The target is a DUF3617 family protein from the Telluria group: MKMVIALFACSAGFALSAPLPQEAWRDLNVRYTIFSGYTLSDRDAPTATDRKLAILVDGPAAEEIFDSIGPDMPSSCSQEKGDRDRQKQGVQCNYTARRAAKGYECWIGLDLRTGKSIPTASC

The starting design is a 90-residue minibinder: MEEIRKELKKDRPKKLEIKIKGKEIIVYLNKDKKSGLYNFFIKVFDFEDDKHIFIPSADIPSDYNEGVDKLVEYLDKYFGKEVEEYLKSR

Co-folded model of the target and the binder:
Amino acid sequence: MKMVIALFACSAGFALSAPLPQEAWRDLNVRYTIFSGYTLSDRDAPTATDRKLAILVDGPAAEEIFDSIGPDMPSSCSQEKGDRDRQKQGVQCNYTARRAAKGYECWIGLDLRTGKSIPTASC
Amino acid sequence: MEEIRKELKKDRPKKLEIKIKGKEIIVYLNKDKKSGLYNFFIKVFDFEDDKHIFIPSADIPSDYNEGVDKLVEYLDKYFGKEVEEYLKSR
Repeated sequence: MKMVIALFACSAGFALSAPLPQEAWRDLNVRYTIFSGYTLSDRDAPTATDRKLAILVDGPAAEEIFDSIGPDMPSSCSQEKGDRDRQKQGVQCNYTARRAAKGYECWIGLDLRTGKSIPTASC
Repeated sequence: MEEIRKELKKDRPKKLEIKIKGKEIIVYLNKDKKSGLYNFFIKVFDFEDDKHIFIPSADIPSDYNEGVDKLVEYLDKYFGKEVEEYLKSR
């Protein structure tokens, strides 16, 4: 009896040609500070009741973040020609036109007590 | 640093450009019409490293002169050497 041969094909239902979710981990060097106080410009050392994180991102990652959080604000903080700002809660990005492709920069703010996205600056 | 304070309080510029060898620091001074608050923010251009930094501002008091005092304190703390070089070179 050679009936065993016909059983192989059913488990091969995995014929997806669609790409799996892209897992593209890229190295990123950031600057950060953990602070207390109203904003970054007025910061002190963190305390038990006031602990915020600010992360400064530049390069290709900042461009990707900037592109993801549109639209542009009605005006930029600098009001320089071609400068563009975007924000979404604690994600605050700018594009500095005189820097062309290197003009993207983002600040990411978190309240470390609550985990909430918080702005660290305004204009 | 007192020269910068006096100039900012007298002239009330929208922008202060601190240009020194290898670096440019631009301070933007704004008033938000909606909140009535003054703020500043700073862009630092480092020509040796070919990069810049946007330093986010804070909402500061509605009094301009008090806002200038906070800005000058910030500049002295983080950019004191650059401001000193700038003042000597102009």

The binder's fourth strand runs along the target's Glu105 and Trp107, while its second and third strands cover the Cys77 to Glu80 loop and reach Arg98 and Arg99. All structures here are computed, and each change in binding reflects a model's rating of the predicted interface, not a measurement. Replacements always name binder residues; the partners they touch belong to the target.

What does p.Lys51Arg/p.His52Leu/p.Ile53Glu do to the fourth strand? Lys51 grazes Arg99, His52 hydrogen-bonds to Arg99 and lies against Gly103, and Ile53 rests on Leu56. The variant is expected to help greatly and becomes the incumbent. Leu52 packs against Thr96 and Arg99, and Glu53 forms salt bridges with Arg31 and Arg43. That charge pairing plausibly contributes, even though the binder's Arg51 sits near the like-charged Arg31.

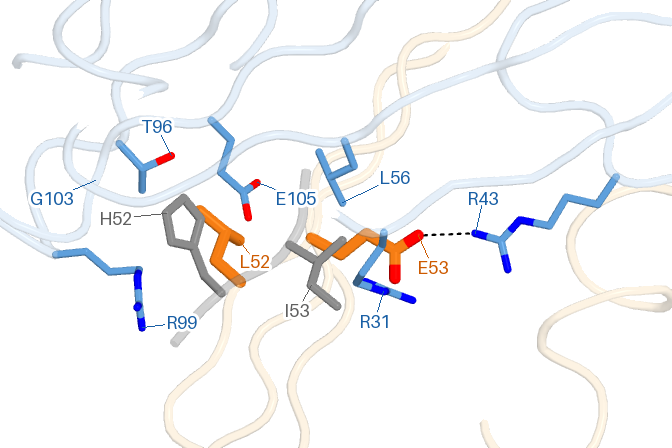
Replacements p.His52Leu/p.Ile53Glu near target Arg31, Arg43, Thr96 and Arg99, with old side chains gray, new ones orange and target residues blue. In every panel, a dashed line is a polar contact in that particular model; a bond that most other predictions lack is treated as absent in the text.

What about two tyrosines, p.Arg51Tyr/p.Glu53Tyr, for the arginine near Arg31 and the glutamate bridging Arg31 and Arg43? They are expected to hurt badly. Tyr51 packs on Arg31 and Tyr53 makes a backbone hydrogen bond to Glu105, but both salt bridges vanish. Neutral rings probably cannot substitute for an acid here.

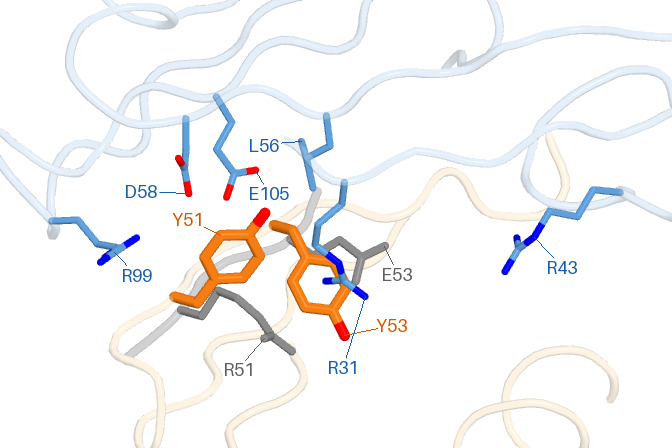
Replacements p.Arg51Tyr/p.Glu53Tyr beside target Arg31, Arg43 and Glu105.

How does p.Arg51Lys/p.Phe54Ser/p.Ala58Gly fare? Arg51 neighbours Arg31, Phe54 covers Trp107 and nearby strand residues, and Ala58 brushes Thr39 and Ser41. This set is expected to help, making it the new incumbent. Ser54 hydrogen-bonds to Glu105 while still touching Trp107, Gly58 bonds to Ser41 through its backbone, and Lys51 avoids Arg31. Any of these could outweigh the loss of Glu53's bridge to Arg43.

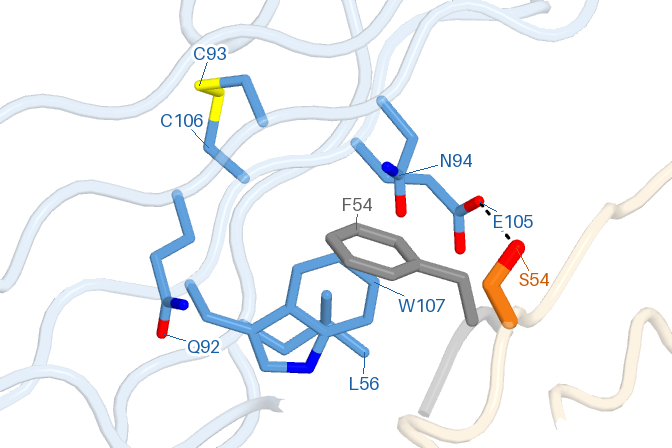
Replacement p.Phe54Ser among target Asn94, Glu105 and Trp107.

Now take p.Lys51Leu/p.Leu52His: what follows when Lys51 scarcely reaches Arg99 and Leu52 lies on Thr96, Arg99 and Glu105? The pair is expected to hurt considerably. Yet His52 keeps those partners, adds Gly103 and hydrogen-bonds to Arg99, while Leu51 remains peripheral. The contacts do not explain the drop.

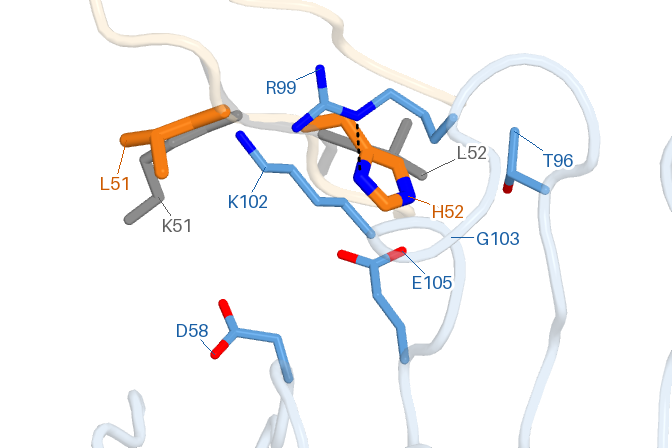
Replacements p.Lys51Leu/p.Leu52His near target Thr96, Arg99 and Glu105.

What happens with p.Tyr28Ser/p.Phe41Gly? Tyr28 packs against Ser78 and Glu80 and hydrogen-bonds to the latter, while Phe41 leans on Cys77. The change is expected to hurt severely, and the model cannot place the binder with confidence. Removing both rings probably strips support from the target loop, and glycine may also weaken the binder's strand.

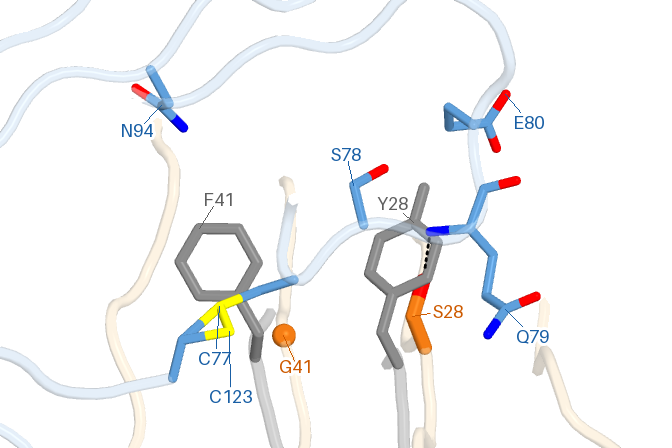
Replacements p.Tyr28Ser/p.Phe41Gly with target Cys77, Ser78 and Glu80.

And p.Ile26Val/p.Tyr28Trp/p.Asp59Glu? Besides Tyr28's hold on Ser78 and Glu80, this affects only glancing contacts, Ile26 with Arg98 and Asp59 with Tyr38 and Ser122. It is expected to hurt. Trp28 preserves the tyrosine's contacts and adds a bond to Ser78's backbone, Val26 loses touch, and Glu59 stays marginal. No clear cause emerges.

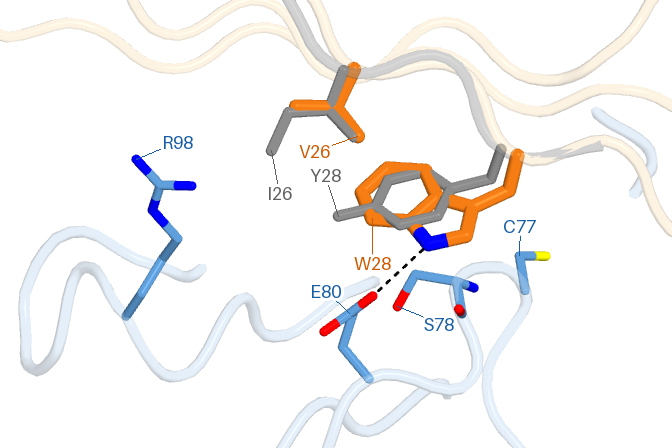
Replacements p.Ile26Val/p.Tyr28Trp near target Ser78, Glu80 and Arg98.

Where does p.Asn39Tyr/p.Leu52Gln/p.Pro56Phe lead? Asn39 bonds to Cys123's backbone, Leu52 lies on Thr96, Arg99 and Glu105, and Pro56 meets Trp107 and Ala121. It is expected to make little difference, so the incumbent stays. Gln52 hydrogen-bonds to all three of leucine's partners, and both new rings reach Cys77 and Cys123, though the binder's Ser57 loses its backbone bond to Ser122. Extra contacts need not improve a prediction.

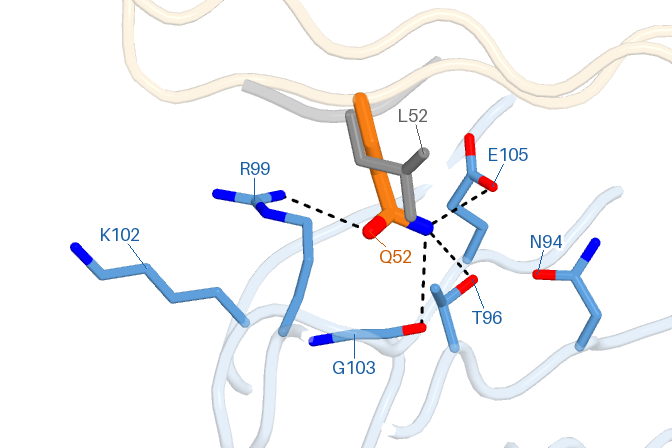
Replacement p.Leu52Gln among target Thr96, Arg99 and Glu105.

What comes of p.Phe41Met/p.Gly67Phe, where Phe41 touches Cys77 and Gly67, in the binder's second helix, has no steady partner? Expected to help, this variant takes over as incumbent. Met41 still packs on Cys77, Phe67 has no steady target contact either, and the binder's Pro56 gains Cys123. Flexible methionine may fit better, or replacing glycine may steady the helix; the two effects cannot be separated.

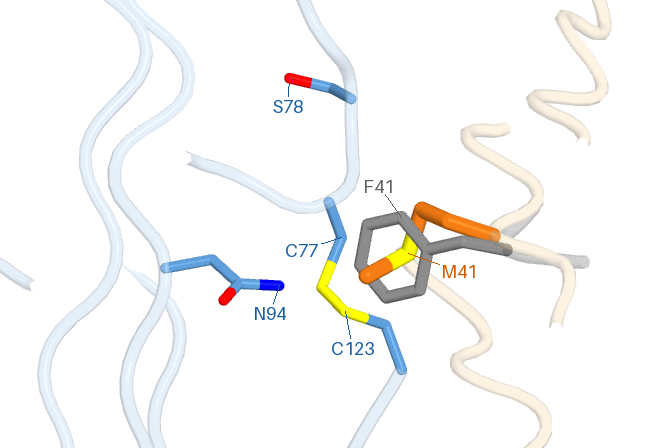
Replacement p.Phe41Met near target Cys77, Ser78 and Cys123.

How about p.Tyr28Lys/p.Asn39Trp/p.Phe45Gln? Tyr28 holds Ser78 and Glu80, Asn39 touches Cys123, and Phe45 spans Thr96, Arg98 and Arg99. These are expected to hurt heavily, and no reliable binding arrangement emerges. Losing two aromatic supports at once is a plausible cause, though tryptophan's bulk could also matter.

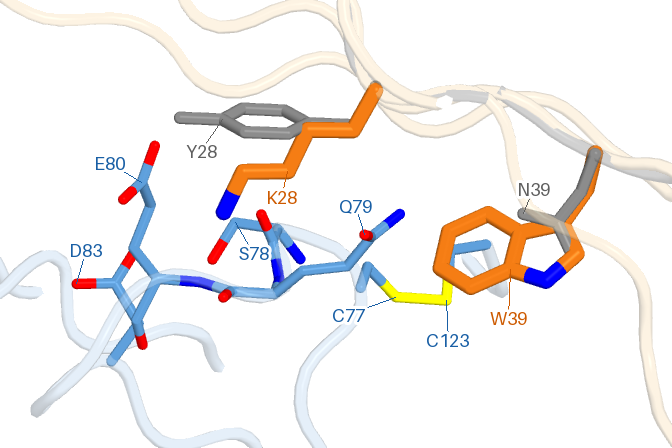
Replacements p.Tyr28Lys/p.Asn39Trp laid onto the earlier design's pose, near target Ser78, Glu80 and Cys123.

What does p.Asn30Phe/p.Gly58Ala bring? Asn30 hydrogen-bonds to Gln79 and Cys77's backbone, and Gly58 pairs backbones with Ser122. The replacements are expected to hurt a great deal. Ala58 bonds to Ser41 instead, and Phe30 packs on Cys77 and Cys123, while the binder's Asn39 and Pro56 lose Cys123. The ring seems to sacrifice hydrogen bonds and displace its neighbours.

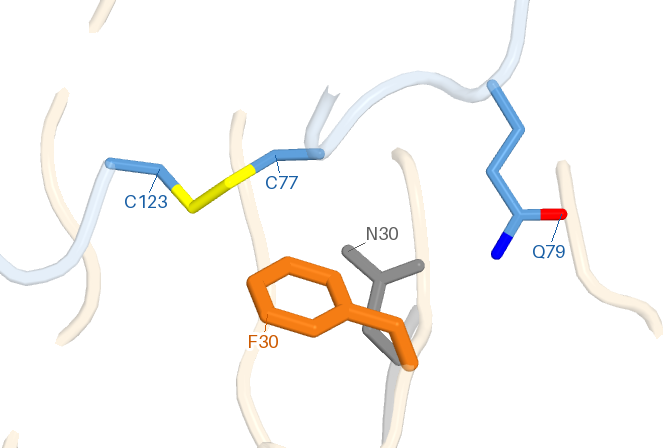
Replacement p.Asn30Phe beside target Cys77, Gln79 and Cys123.

What should we make of p.Leu29Ala/p.Glu53Ala/p.Ser54Phe? Leu29 skims Gln79, Glu53 pairs with Arg31, and Ser54 bonds to Glu105 and touches Trp107. The trio is expected to hurt markedly. Ala29 still skims Gln79, and Phe54 packs on Asn94 and Trp107, but Ala53 cannot make the salt bridge. Since earlier incumbents carried Phe54, the missing acid is a likelier culprit, although the shortened Leu29 may matter too.

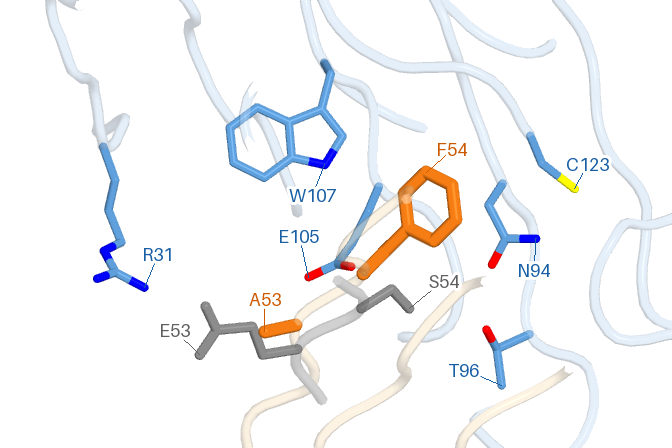
Replacements p.Glu53Ala/p.Ser54Phe near target Arg31, Glu105 and Trp107.

What if p.Tyr28Gln/p.Pro56Asp replaces the ring on Ser78 and Glu80 and the proline on Trp107, Ala121 and Cys123? That is expected to hurt sharply. Gln28 bonds to Ser78 and Gln79's backbone but abandons Glu80, and Asp56 touches only Ser122. A charged group probably suits the proline's largely nonpolar patch poorly.

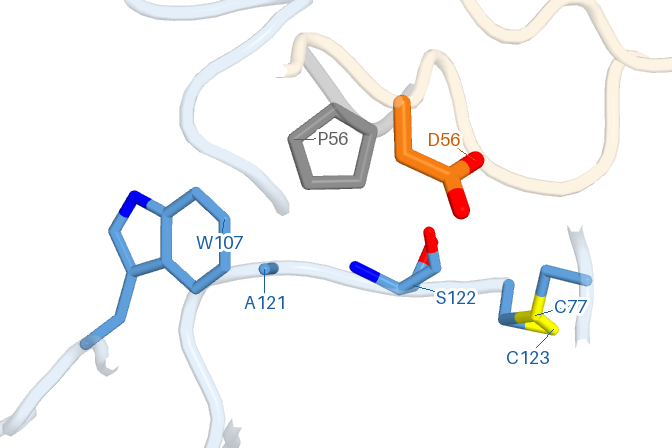
Replacement p.Pro56Asp near target Trp107, Ala121, Ser122 and Cys123.

How does the design respond to p.Tyr28Pro/p.Phe40Ile/p.Lys51Glu? Tyr28 grips Ser78 and Glu80, Phe40 has no lasting contact, and Lys51 only brushes Arg99. The combination is expected to hurt drastically, leaving the binder's placement uncertain. Proline removes the ring and a backbone hydrogen-bond donor, so it may disrupt the second strand itself.

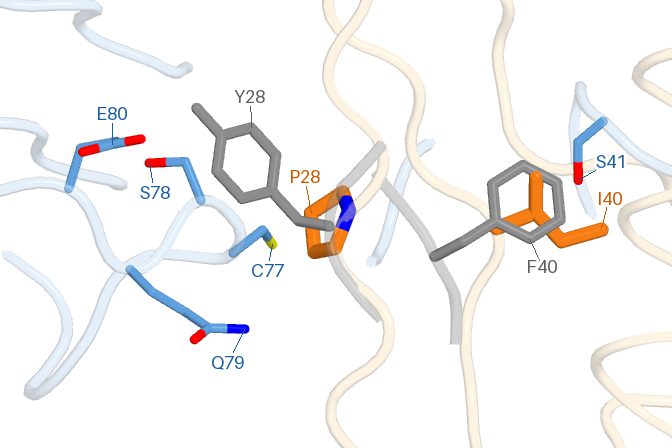
Replacements p.Tyr28Pro/p.Phe40Ile laid onto the earlier design's pose, near target Ser41, Ser78 and Glu80.

What is the effect of p.Asp50Asn/p.Glu53Gln/p.Tyr74Glu? Asp50 forms salt bridges with Arg99 and Lys102, Glu53 with Arg31, and Tyr74 rests on Ser41. The variant is expected to hurt substantially. Asn50 still hydrogen-bonds to Arg99, but Gln53 and Glu74 hardly reach the target. Amides keep the acids' shape without their charge, which suggests that charge matters here.

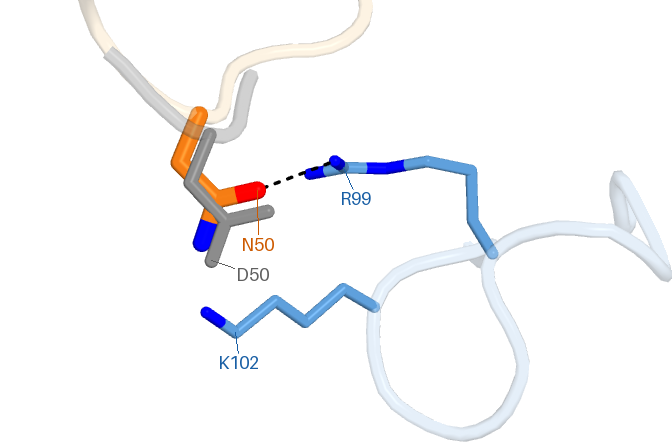
Replacement p.Asp50Asn beside target Arg99 and Lys102.

And what of p.Lys14Leu/p.Glu24Ile/p.Tyr28Gln, given that Lys14 grazes Gln79, Glu24 pairs with Arg98, and Tyr28 holds Ser78 and Glu80? It is expected to hurt greatly. Leu14 gains a backbone bond to Gln79, but Ile24 has no steady partner and Gln28 again misses Glu80. Both the lost salt bridge and the lost ring probably contribute.

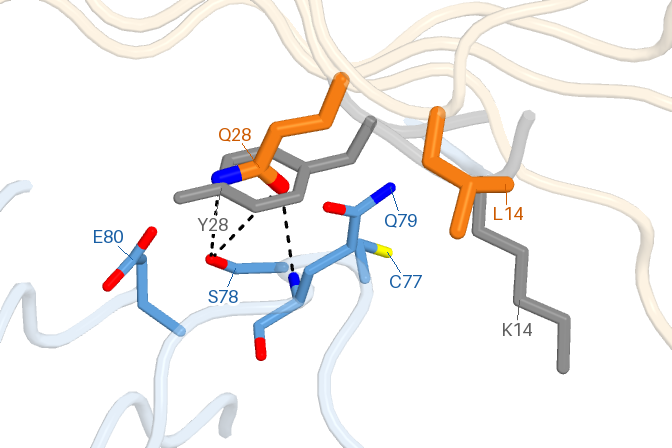
Replacements p.Lys14Leu/p.Tyr28Gln near target Ser78, Gln79 and Glu80.

What does p.Asn30Phe/p.Lys51Glu do, with Asn30 bonded to Cys77 and Gln79 and Lys51 at the fringe of Arg99? This pair is expected to hurt badly. Glu51 forms no salt bridge, and Phe30 again takes Cys77 and Cys123 as the binder's Asn39 and Pro56 lose Cys123. The repeated pattern points toward Phe30, although it is never tested alone.

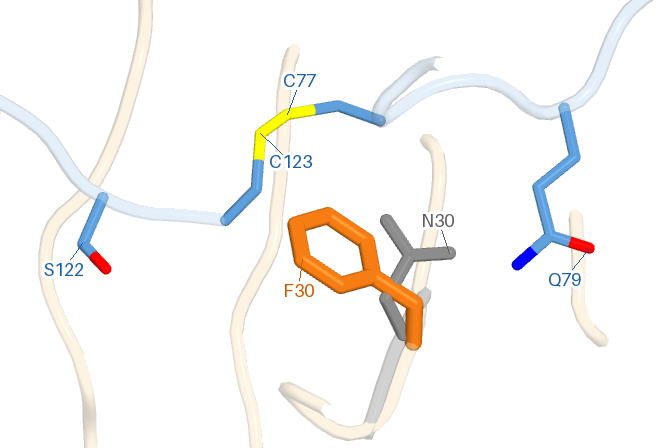
Replacement p.Asn30Phe among target Cys77, Gln79, Ser122 and Cys123.

The best design overall carries p.Phe41Met/p.His52Leu/p.Ile53Glu/p.Phe54Ser/p.Ala58Gly/p.Gly67Phe. It has a confidently modelled interface and is predicted to bind far better than the starting design: MEEIRKELKKDRPKKLEIKIKGKEIIVYLNKDKKSGLYNFMIKVFDFEDDKLESIPSGDIPSDYNEFVDKLVEYLDKYFGKEVEEYLKSR

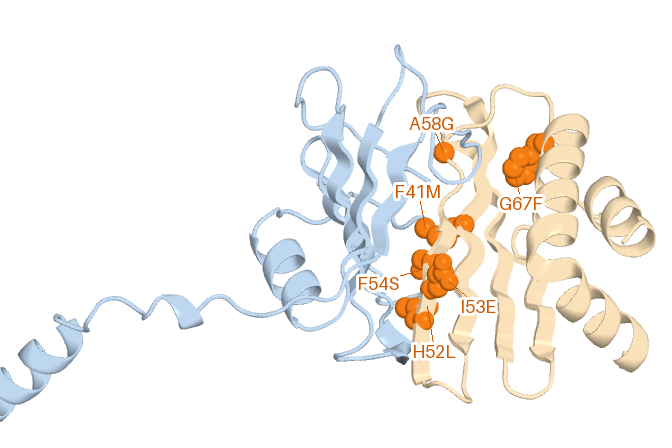
The final complex, with the target pale blue, the binder pale orange and side chains that differ from the start as orange spheres.

So what does this target want? Allowing that the replacements always come in groups, the predictions favor acids facing its basic residues: binder Glu53 at Arg31, Asp50 at Arg99 and Lys102, and Glu24 at Arg98. Along the Cys77 to Glu80 loop, they favor binder Tyr28 for packing and hydrogen bonding, a small polar Asn30 and a flexible Met41. Nonpolar binder residues Phe45 and Leu52 cover Thr96 and Arg99, and Pro56 covers Trp107 and Cys123, while Ser54 and Gly58 supply hydrogen bonds to Glu105 and Ser122.

The predictions argue against neutralizing those acids, replacing the binder's Tyr28, or putting a bulky ring at position 30 or a charge at position 56. They also give no reason to add contacts for their own sake.